# A nanobody on the helical face of a RelE/ParE toxin

The surface this nanobody covers is formed mainly by two helices of a RelE/ParE family toxin, from a type II toxin-antitoxin system of Rhizobiaceae. Alanines make much of it low and nonpolar, with valines, a leucine and a methionine among them, and histidines and charged residues nearby.

Target sequence: MTVRLTVEAGRDLAEIARYTVTAFGVAQAMHYAALIEHAMGLLAENPLRPASRARDELRPGVRSMHLSRAAARRHAAAHVLYYHLVAGPDEAQDIVILRVLHERMEPLKRLVDANSPEKDSPP

Starting nanobody sequence: ELQLVESGGGLVQAGGSLTVSCAASGFPIAEYSVHWSRQAPGKERELVATIYRSGGIYYADTVKGRFTISRDNAKNTLYLQMNSLKPEDTAMYYCARRDRELDYTIYWGQGTQVTVSG

Co-folded model of the target and the binder:
Amino acid sequence: MTVRLTVEAGRDLAEIARYTVTAFGVAQAMHYAALIEHAMGLLAENPLRPASRARDELRPGVRSMHLSRAAARRHAAAHVLYYHLVAGPDEAQDIVILRVLHERMEPLKRLVDANSPEKDSPP
Amino acid sequence: ELQLVESGGGLVQAGGSLTVSCAASGFPIAEYSVHWSRQAPGKERELVATIYRSGGIYYADTVKGRFTISRDNAKNTLYLQMNSLKPEDTAMYYCARRDRELDYTIYWGQGTQVTVSG
């Protein structure tokens, strides 16, 4: 199972890193990057894990997982991964991270503009 | 033993280009988020660029559009290609990796000096 990012999710990661460096310094930014990657790894192992929630009210098939559910107890986290499953090659499912949003942001409007990175198109 | 070794630093004229490398040993670079940082004398350390395991990339605003982070997983090496160099890019450049298990430990290299004259 592969984890992929939308353009918007990639931009979200860059903005989180910039904010974290500015507010908390280089070491914390590196820690938070590792936390995000760990959370994506947990989803790759089980995208329906108990720490995640169905969010069909936002968009059918969308799920979310708060990064605190992946954090060691010594680390605070304030962001939420929003994702869905898509059919990959040979009916294997892939995880597409739609957005990575601060917990105080409204996800509904922001998810309207986030899409899969590509559509089925001929070469 | 886990090690990170930077190389490729040197003296370059303003407007020039330089690539620095970080050879990793003791772990596969593809499995981690890895970073370039820099520190000029009398200044705080700055995070320059990050490449996530997932492929996401961050650049500091001060280098965006001029610097490119990349990795070669077969050579277990991280790169920073620096173009349009400015005197304010003069610094010791370090590669770094955070512990995969969310420990507070950061593994740093010894650094490579980049000096931009003019």
């Amino acid at each position: 199972m592969t984890v992929r990012l939308t353009v918007e999710a990639g931009r979200d990661l860059a903005e989180i890193a910039r904010y974290t460096v500015t507010a908390f310094g280089v070491a914390q930014a590196m820690h938070y990057a590792a936390l995000i990657e760990h959370a994506m790894g947990l989803l790759a192992e089980n995208p329906l894990r108990p720490a995640s929630r169905a969010r069909d009210e936002l968009r059918p098939g969308v799920r979310s997982m708060h990064l605190s559910r992946a954090a060691a107890r010594r680390h605070a986290a304030a962001h939420v991964l929003y994702y869905h499953l898509v059919a990959g090659p040979d009916e294997a499912q892939d995880i597409v991270i739609l957005r990575v949003l601060h917990e105080r942001m409204e996800p509904l409007k922001r998810l309207v503009d986030a899409n899969s990175p590509e559509k089925d198109s001929p070469p | 033993e886990l090690q990170l070794v930077e190389s490729g630093g040197g003296l370059v004229q303003a407007g020039g280009s330089l690539t620095v490398s970080c050879a990793a040993s003791g772990f596969p670079i593809a499995e981690y988020s890895v970073h370039w940082s820099r520190q000029a004398p009398g200044k705080e350390r700055e995070l320059v660029a990050t490449i996530y395991r997932s492929g996401g990339i961050y650049y500091a605003d001060t280098v965006k559009g001029r610097f490119t982070i990349s990795r070669d997983n077969a050579k277990n090496t991280l790169y920073l290609q620096m173009n349009s160099l400015k005197p304010e890019d003069t610094a010791m450049y370090y590669c770094a990796r955070r512990d995969r298990e969310l420990d507070y430990t950061i593994y740093w290299g010894q650094g490579t000096q980049v000096t931009v004259s003019g």

All structures and binding outcomes here are computed predictions, and none is an experimental measurement. Residues are numbered sequentially along each chain, without an antibody numbering scheme. Each variant is built on and compared with the current lead, the best design up to that point.

## CDR3 beside the target's H31

Y104D is predicted to improve binding. The starting tyrosine in CDR3 rests against the target's H31, whereas the shorter aspartate hardly reaches it. The ring is therefore dispensable, although the contacts do not explain the gain. D104 is carried forward.

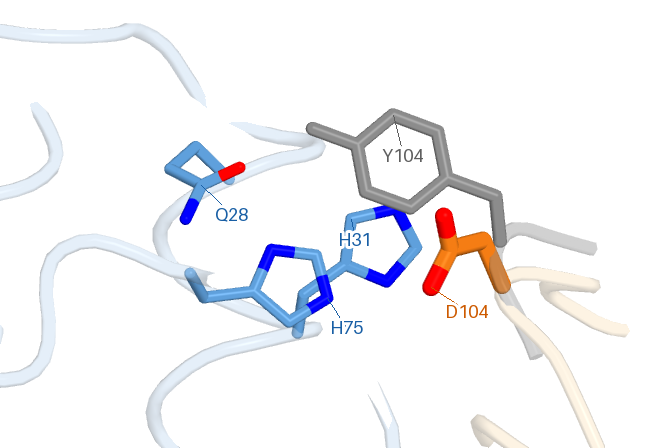
Y104D is shown with the old side chain in gray, the new one in orange, and target residues Q28, H31 and H75 in blue. These views use one predicted model apiece and draw its polar contacts as dashes; the text goes by what most predictions agree on, which may be fewer bonds.

## Around the target's L5 and M30

S54D is strongly disfavored by the calculation. In the current lead, this CDR2 serine lies against L5 on a strand of the target; with aspartate, the nanobody cannot be placed reliably. A negative charge may be costly next to a leucine and near the target's acidic E37. Serine stays.

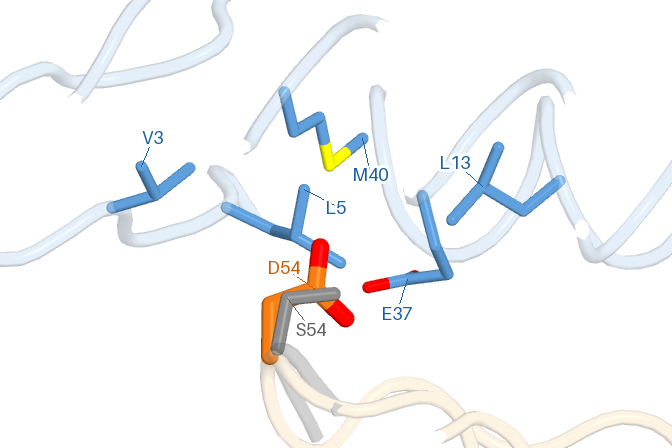
S54D is laid onto the earlier design's pose, near target residues L5, E37 and M40.

H35I, in CDR1, is predicted to impair binding severely. The histidine contacts the target's M30, and the isoleucine variant has no dependable binding geometry. Methionine often associates with flat rings, which a branched aliphatic group may imitate poorly despite being hydrophobic. The edit is dropped.

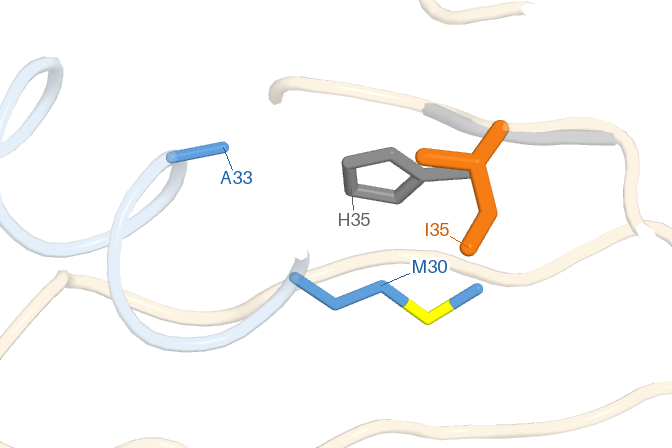
H35I is overlaid on the earlier design's pose, beside target residues M30 and A33.

## Across the two helices

The calculation strongly disfavors Y58T. The CDR2 tyrosine spans the target's A14, A17 and R18, and without it the modelled arrangement becomes uncertain. Small alanines leave room for a ring to lie along a helix, and threonine is probably too short to cover that area. The current lead keeps Y58.

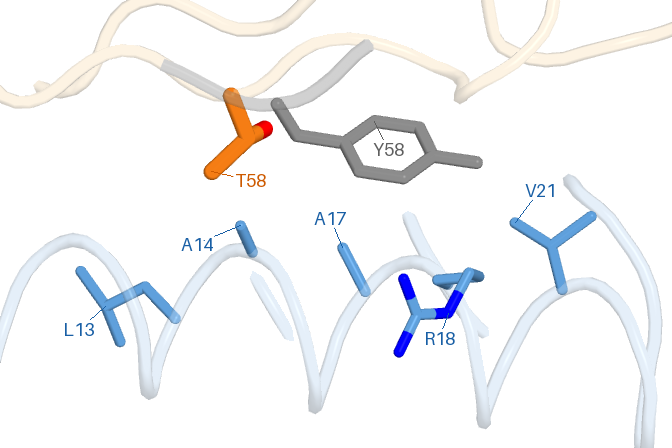
Y58T appears alongside target residues A14, A17 and R18.

With I106H, predicted binding is greatly impaired. This CDR3 isoleucine sits against the target's A27, M30 and H31, while the histidine variant gives no trustworthy pose. A likely reason is that polar ring nitrogens are poorly satisfied against alanine and methionine. Isoleucine is retained.

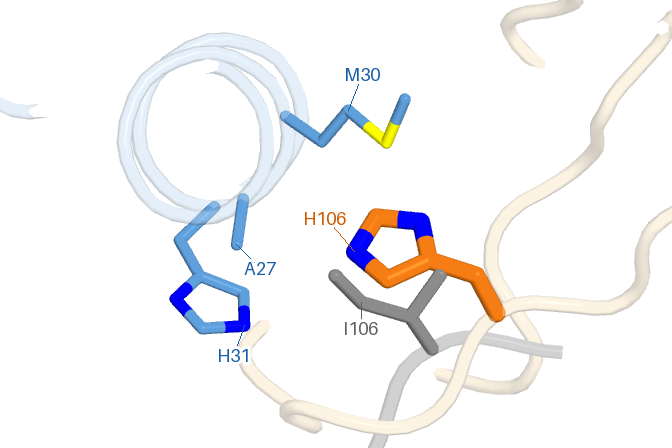
I106H is drawn with target residues A27, M30 and H31.

R98W, also in CDR3, is heavily disfavored by the calculation. Arginine hydrogen-bonds to the target's H31 and lies along both H31 and A34. The tryptophan complex is too uncertain for its contacts to be read, but the broad, rigid indole may not fit where a narrower side chain can. The current lead is unchanged.

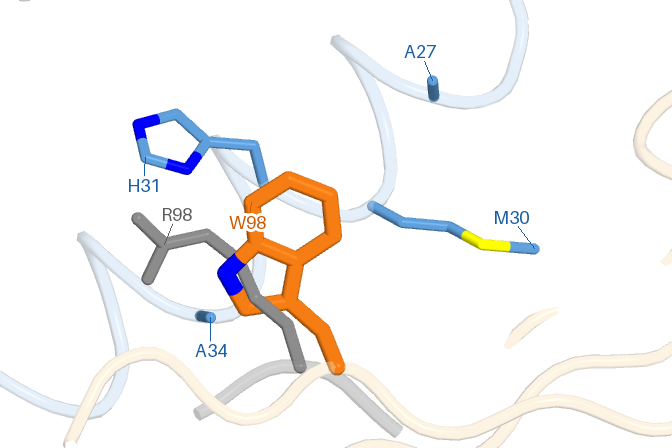
R98W is shown near target residues M30, H31 and A34.

## CDR2 between helix and strand

Y52W is favored by the calculation. Tryptophan keeps the tyrosine's contacts with the target's L13, A33 and E37, and adds a hydrogen bond to the backbone of A33. The neighboring binder residue R53 also gains a backbone hydrogen bond to the target's E37. The indole seems to suit this site because it covers nonpolar surface while offering an NH group to a main-chain carbonyl. W52 joins the current lead.

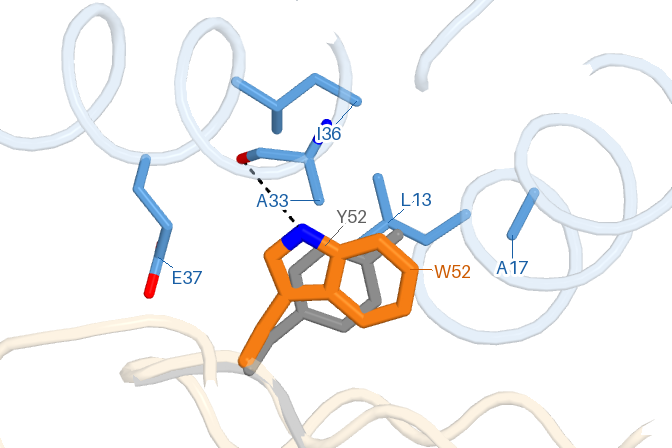
Y52W appears among target residues L13, A33, I36 and E37.

G56F is predicted to impair binding substantially. The glycine only grazes the target's L5, whereas phenylalanine reaches the target's V3 and the nanobody changes position. The binder's S33, R45 and W52 gain contacts with the target's E37, V26 and I36, respectively. Meanwhile its framework residue L47 leaves the target's V21 and V26, and its S54 leaves L5. The new contacts apparently fail to repay what is lost in accommodating the ring, and glycine stays.

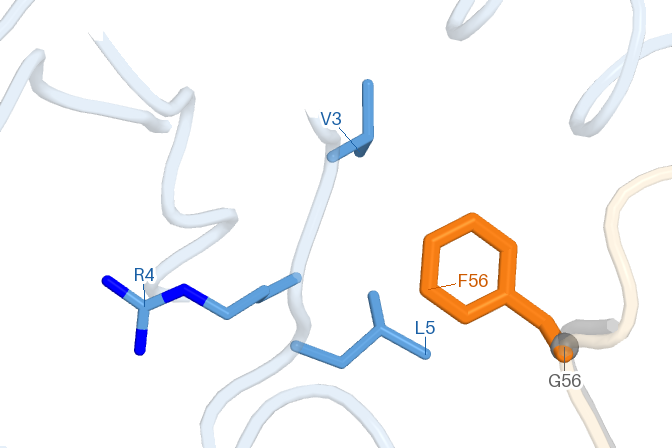
G56F is shown with the old binder laid onto the new pose, near target residues V3, R4 and L5.

## Along the target's helix from M30 to H38

R98Y is predicted to improve binding. Tyrosine preserves the hydrogen bond to the target's H31 and the contacts with H31 and A34, and it also reaches M30. Elsewhere in CDR3, R100 meets the target's H38 and L102 parts from the target's A72. A single uncharged ring may cover this patch better than arginine without the bulk of tryptophan. This variant becomes the current lead.

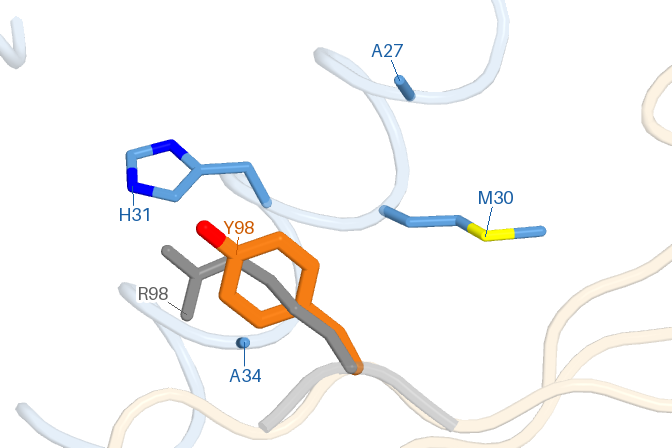
R98Y is drawn beside target residues M30, H31 and A34.

Made together, S33I and Y98I are favored by the calculation. In CDR1, the serine touches the target's E37, while isoleucine touches the target's A33 as well. At binder position 98, isoleucine still meets the target's M30, H31 and A34 but gives up the hydrogen bond, and the binder's A96 loses contact with M30. Nonpolar coverage may make up for these losses, though neither edit can be credited alone. Both are carried forward.

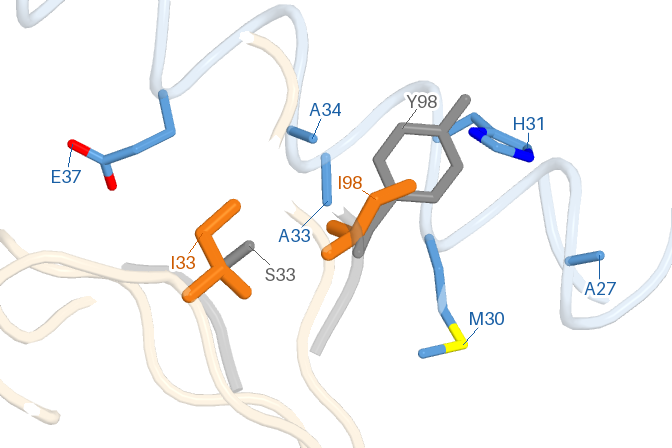
S33I and Y98I appear with target residues M30, H31, A33, A34 and E37.

The calculation favors I33V. Though smaller than isoleucine, valine keeps the contacts with the target's A33 and E37 and adds A34. The binder's A96 returns to the target's M30, and the hydrogen bond from its W52 to the backbone of A33, absent from the preceding model, reappears. Removing a carbon plausibly lets the surrounding residues settle closer to the helix. V33 is kept.

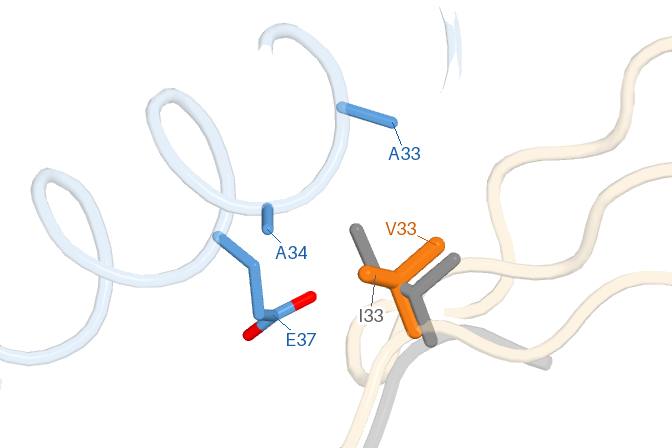
I33V is shown against target residues A33, A34 and E37.

I98M leaves predicted binding about the same. In the current lead, isoleucine contacts the target's H31 and A34, and methionine does likewise. The site appears to accept a flexible nonpolar chain as readily as a branched one. With no clear gain, I98 stays.

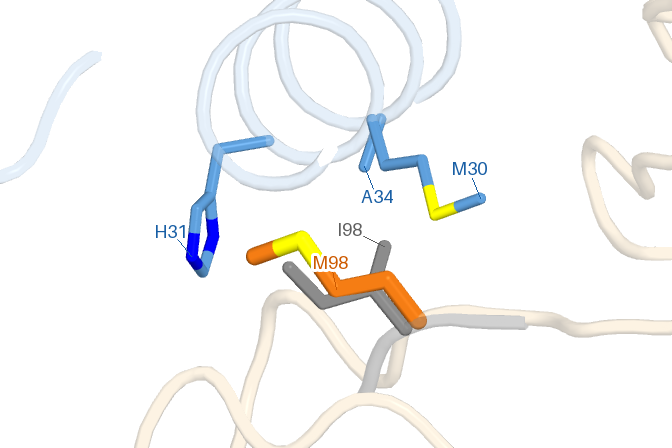
I98M is drawn near target residues M30, H31 and A34.

## CDR2 at the target's E37 and A17

The combination of R53N and Y58F is neither favored nor disfavored by the calculation. Asparagine retains the backbone hydrogen bond to the target's E37 but loses arginine's packing there, and the binder's S54 gains contact with the target's M40. Phenylalanine covers the target's A14, A17 and R18 just as tyrosine does. Set beside Y58T, this suggests that the ring matters more than its hydroxyl, although the paired edits could offset each other. Neither is adopted.

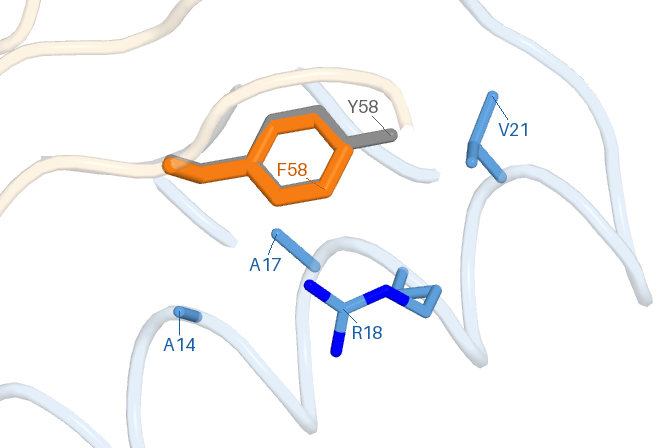
Y58F appears beside target residues A14, A17, R18 and V21.

## Around the target's H31 and M30

I98L makes no appreciable difference to predicted binding. Leucine takes over the contacts with the target's H31 and A34, while the binder's D104 loses its contact with H31. As with methionine, the exact shape of a medium-sized nonpolar side chain seems unimportant here. The current lead keeps isoleucine.

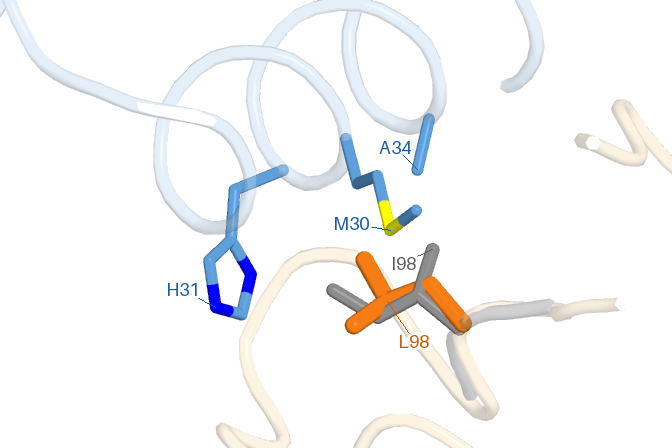
I98L is shown with target residues M30, H31 and A34.

With H35Y, predicted binding is essentially unchanged. Tyrosine maintains histidine's contact with the target's M30, hydrogen-bonds to that residue's backbone and reaches the target's A33. The binder's L47 gains contact with M30 as its A96 loses it. Tolerance of tyrosine but not isoleucine fits a preference for a flat ring, but the added contacts bring no net benefit, and H35 stays.

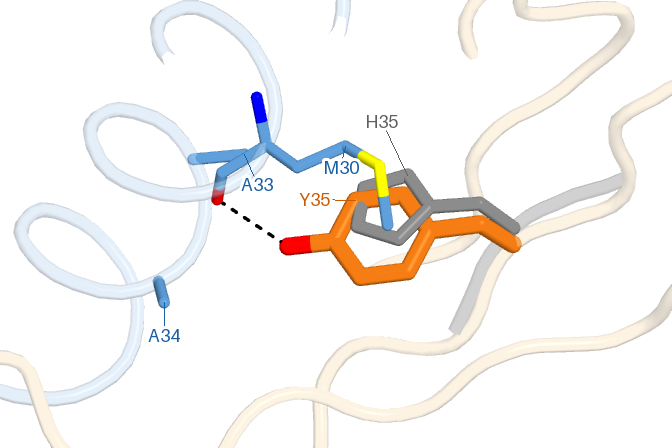
H35Y is drawn next to target residues M30, A33 and A34.

## The whole interface

The best design overall is the variant produced by I33V, which differs from the start by S33V, Y52W, R98I and Y104D. It is predicted to bind far better than the starting nanobody, and its interface is modelled with confidence.

Final nanobody sequence: ELQLVESGGGLVQAGGSLTVSCAASGFPIAEYVVHWSRQAPGKERELVATIWRSGGIYYADTVKGRFTISRDNAKNTLYLQMNSLKPEDTAMYYCARIDRELDDTIYWGQGTQVTVSG

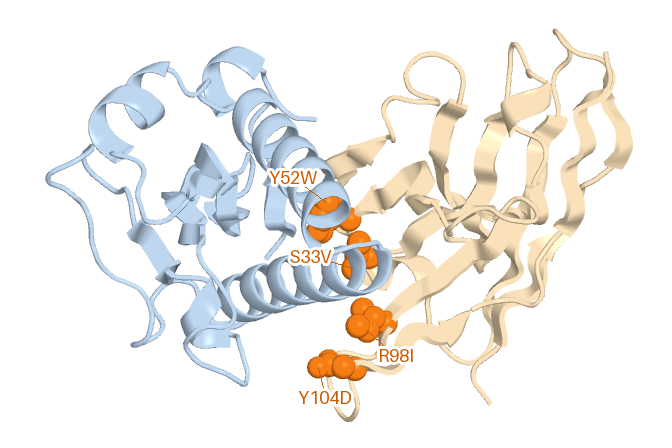
The final complex shows the target in pale blue and the binder in pale orange, with side chains that differ from the start as orange spheres.

The predictions favor a binder that covers the target's alanine-rich helices with closely fitted, mostly nonpolar side chains. In CDR2, this means tryptophan at 52, against the target's L13, A33 and E37, and an aromatic ring at 58, over the target's A14, A17 and R18. At binder position 33, valine is preferred to isoleucine. Position 98, facing the target's H31 and A34, does about equally well with isoleucine, leucine or methionine, and position 104 does better with aspartate than tyrosine.

Around the target's M30, the predictions favor histidine or tyrosine at binder position 35 and isoleucine at 106. The binder's A96 and W108 also touch that methionine, and its L47 covers the target's V21 and V26, though no variant tests these positions.

The edits that the predictions advise against are those that add too much bulk (phenylalanine at 56, tryptophan at 98), trade a ring for a branched side chain (isoleucine at 35, threonine at 58), or bring charge or polarity against nonpolar surface (aspartate at 54, histidine at 106).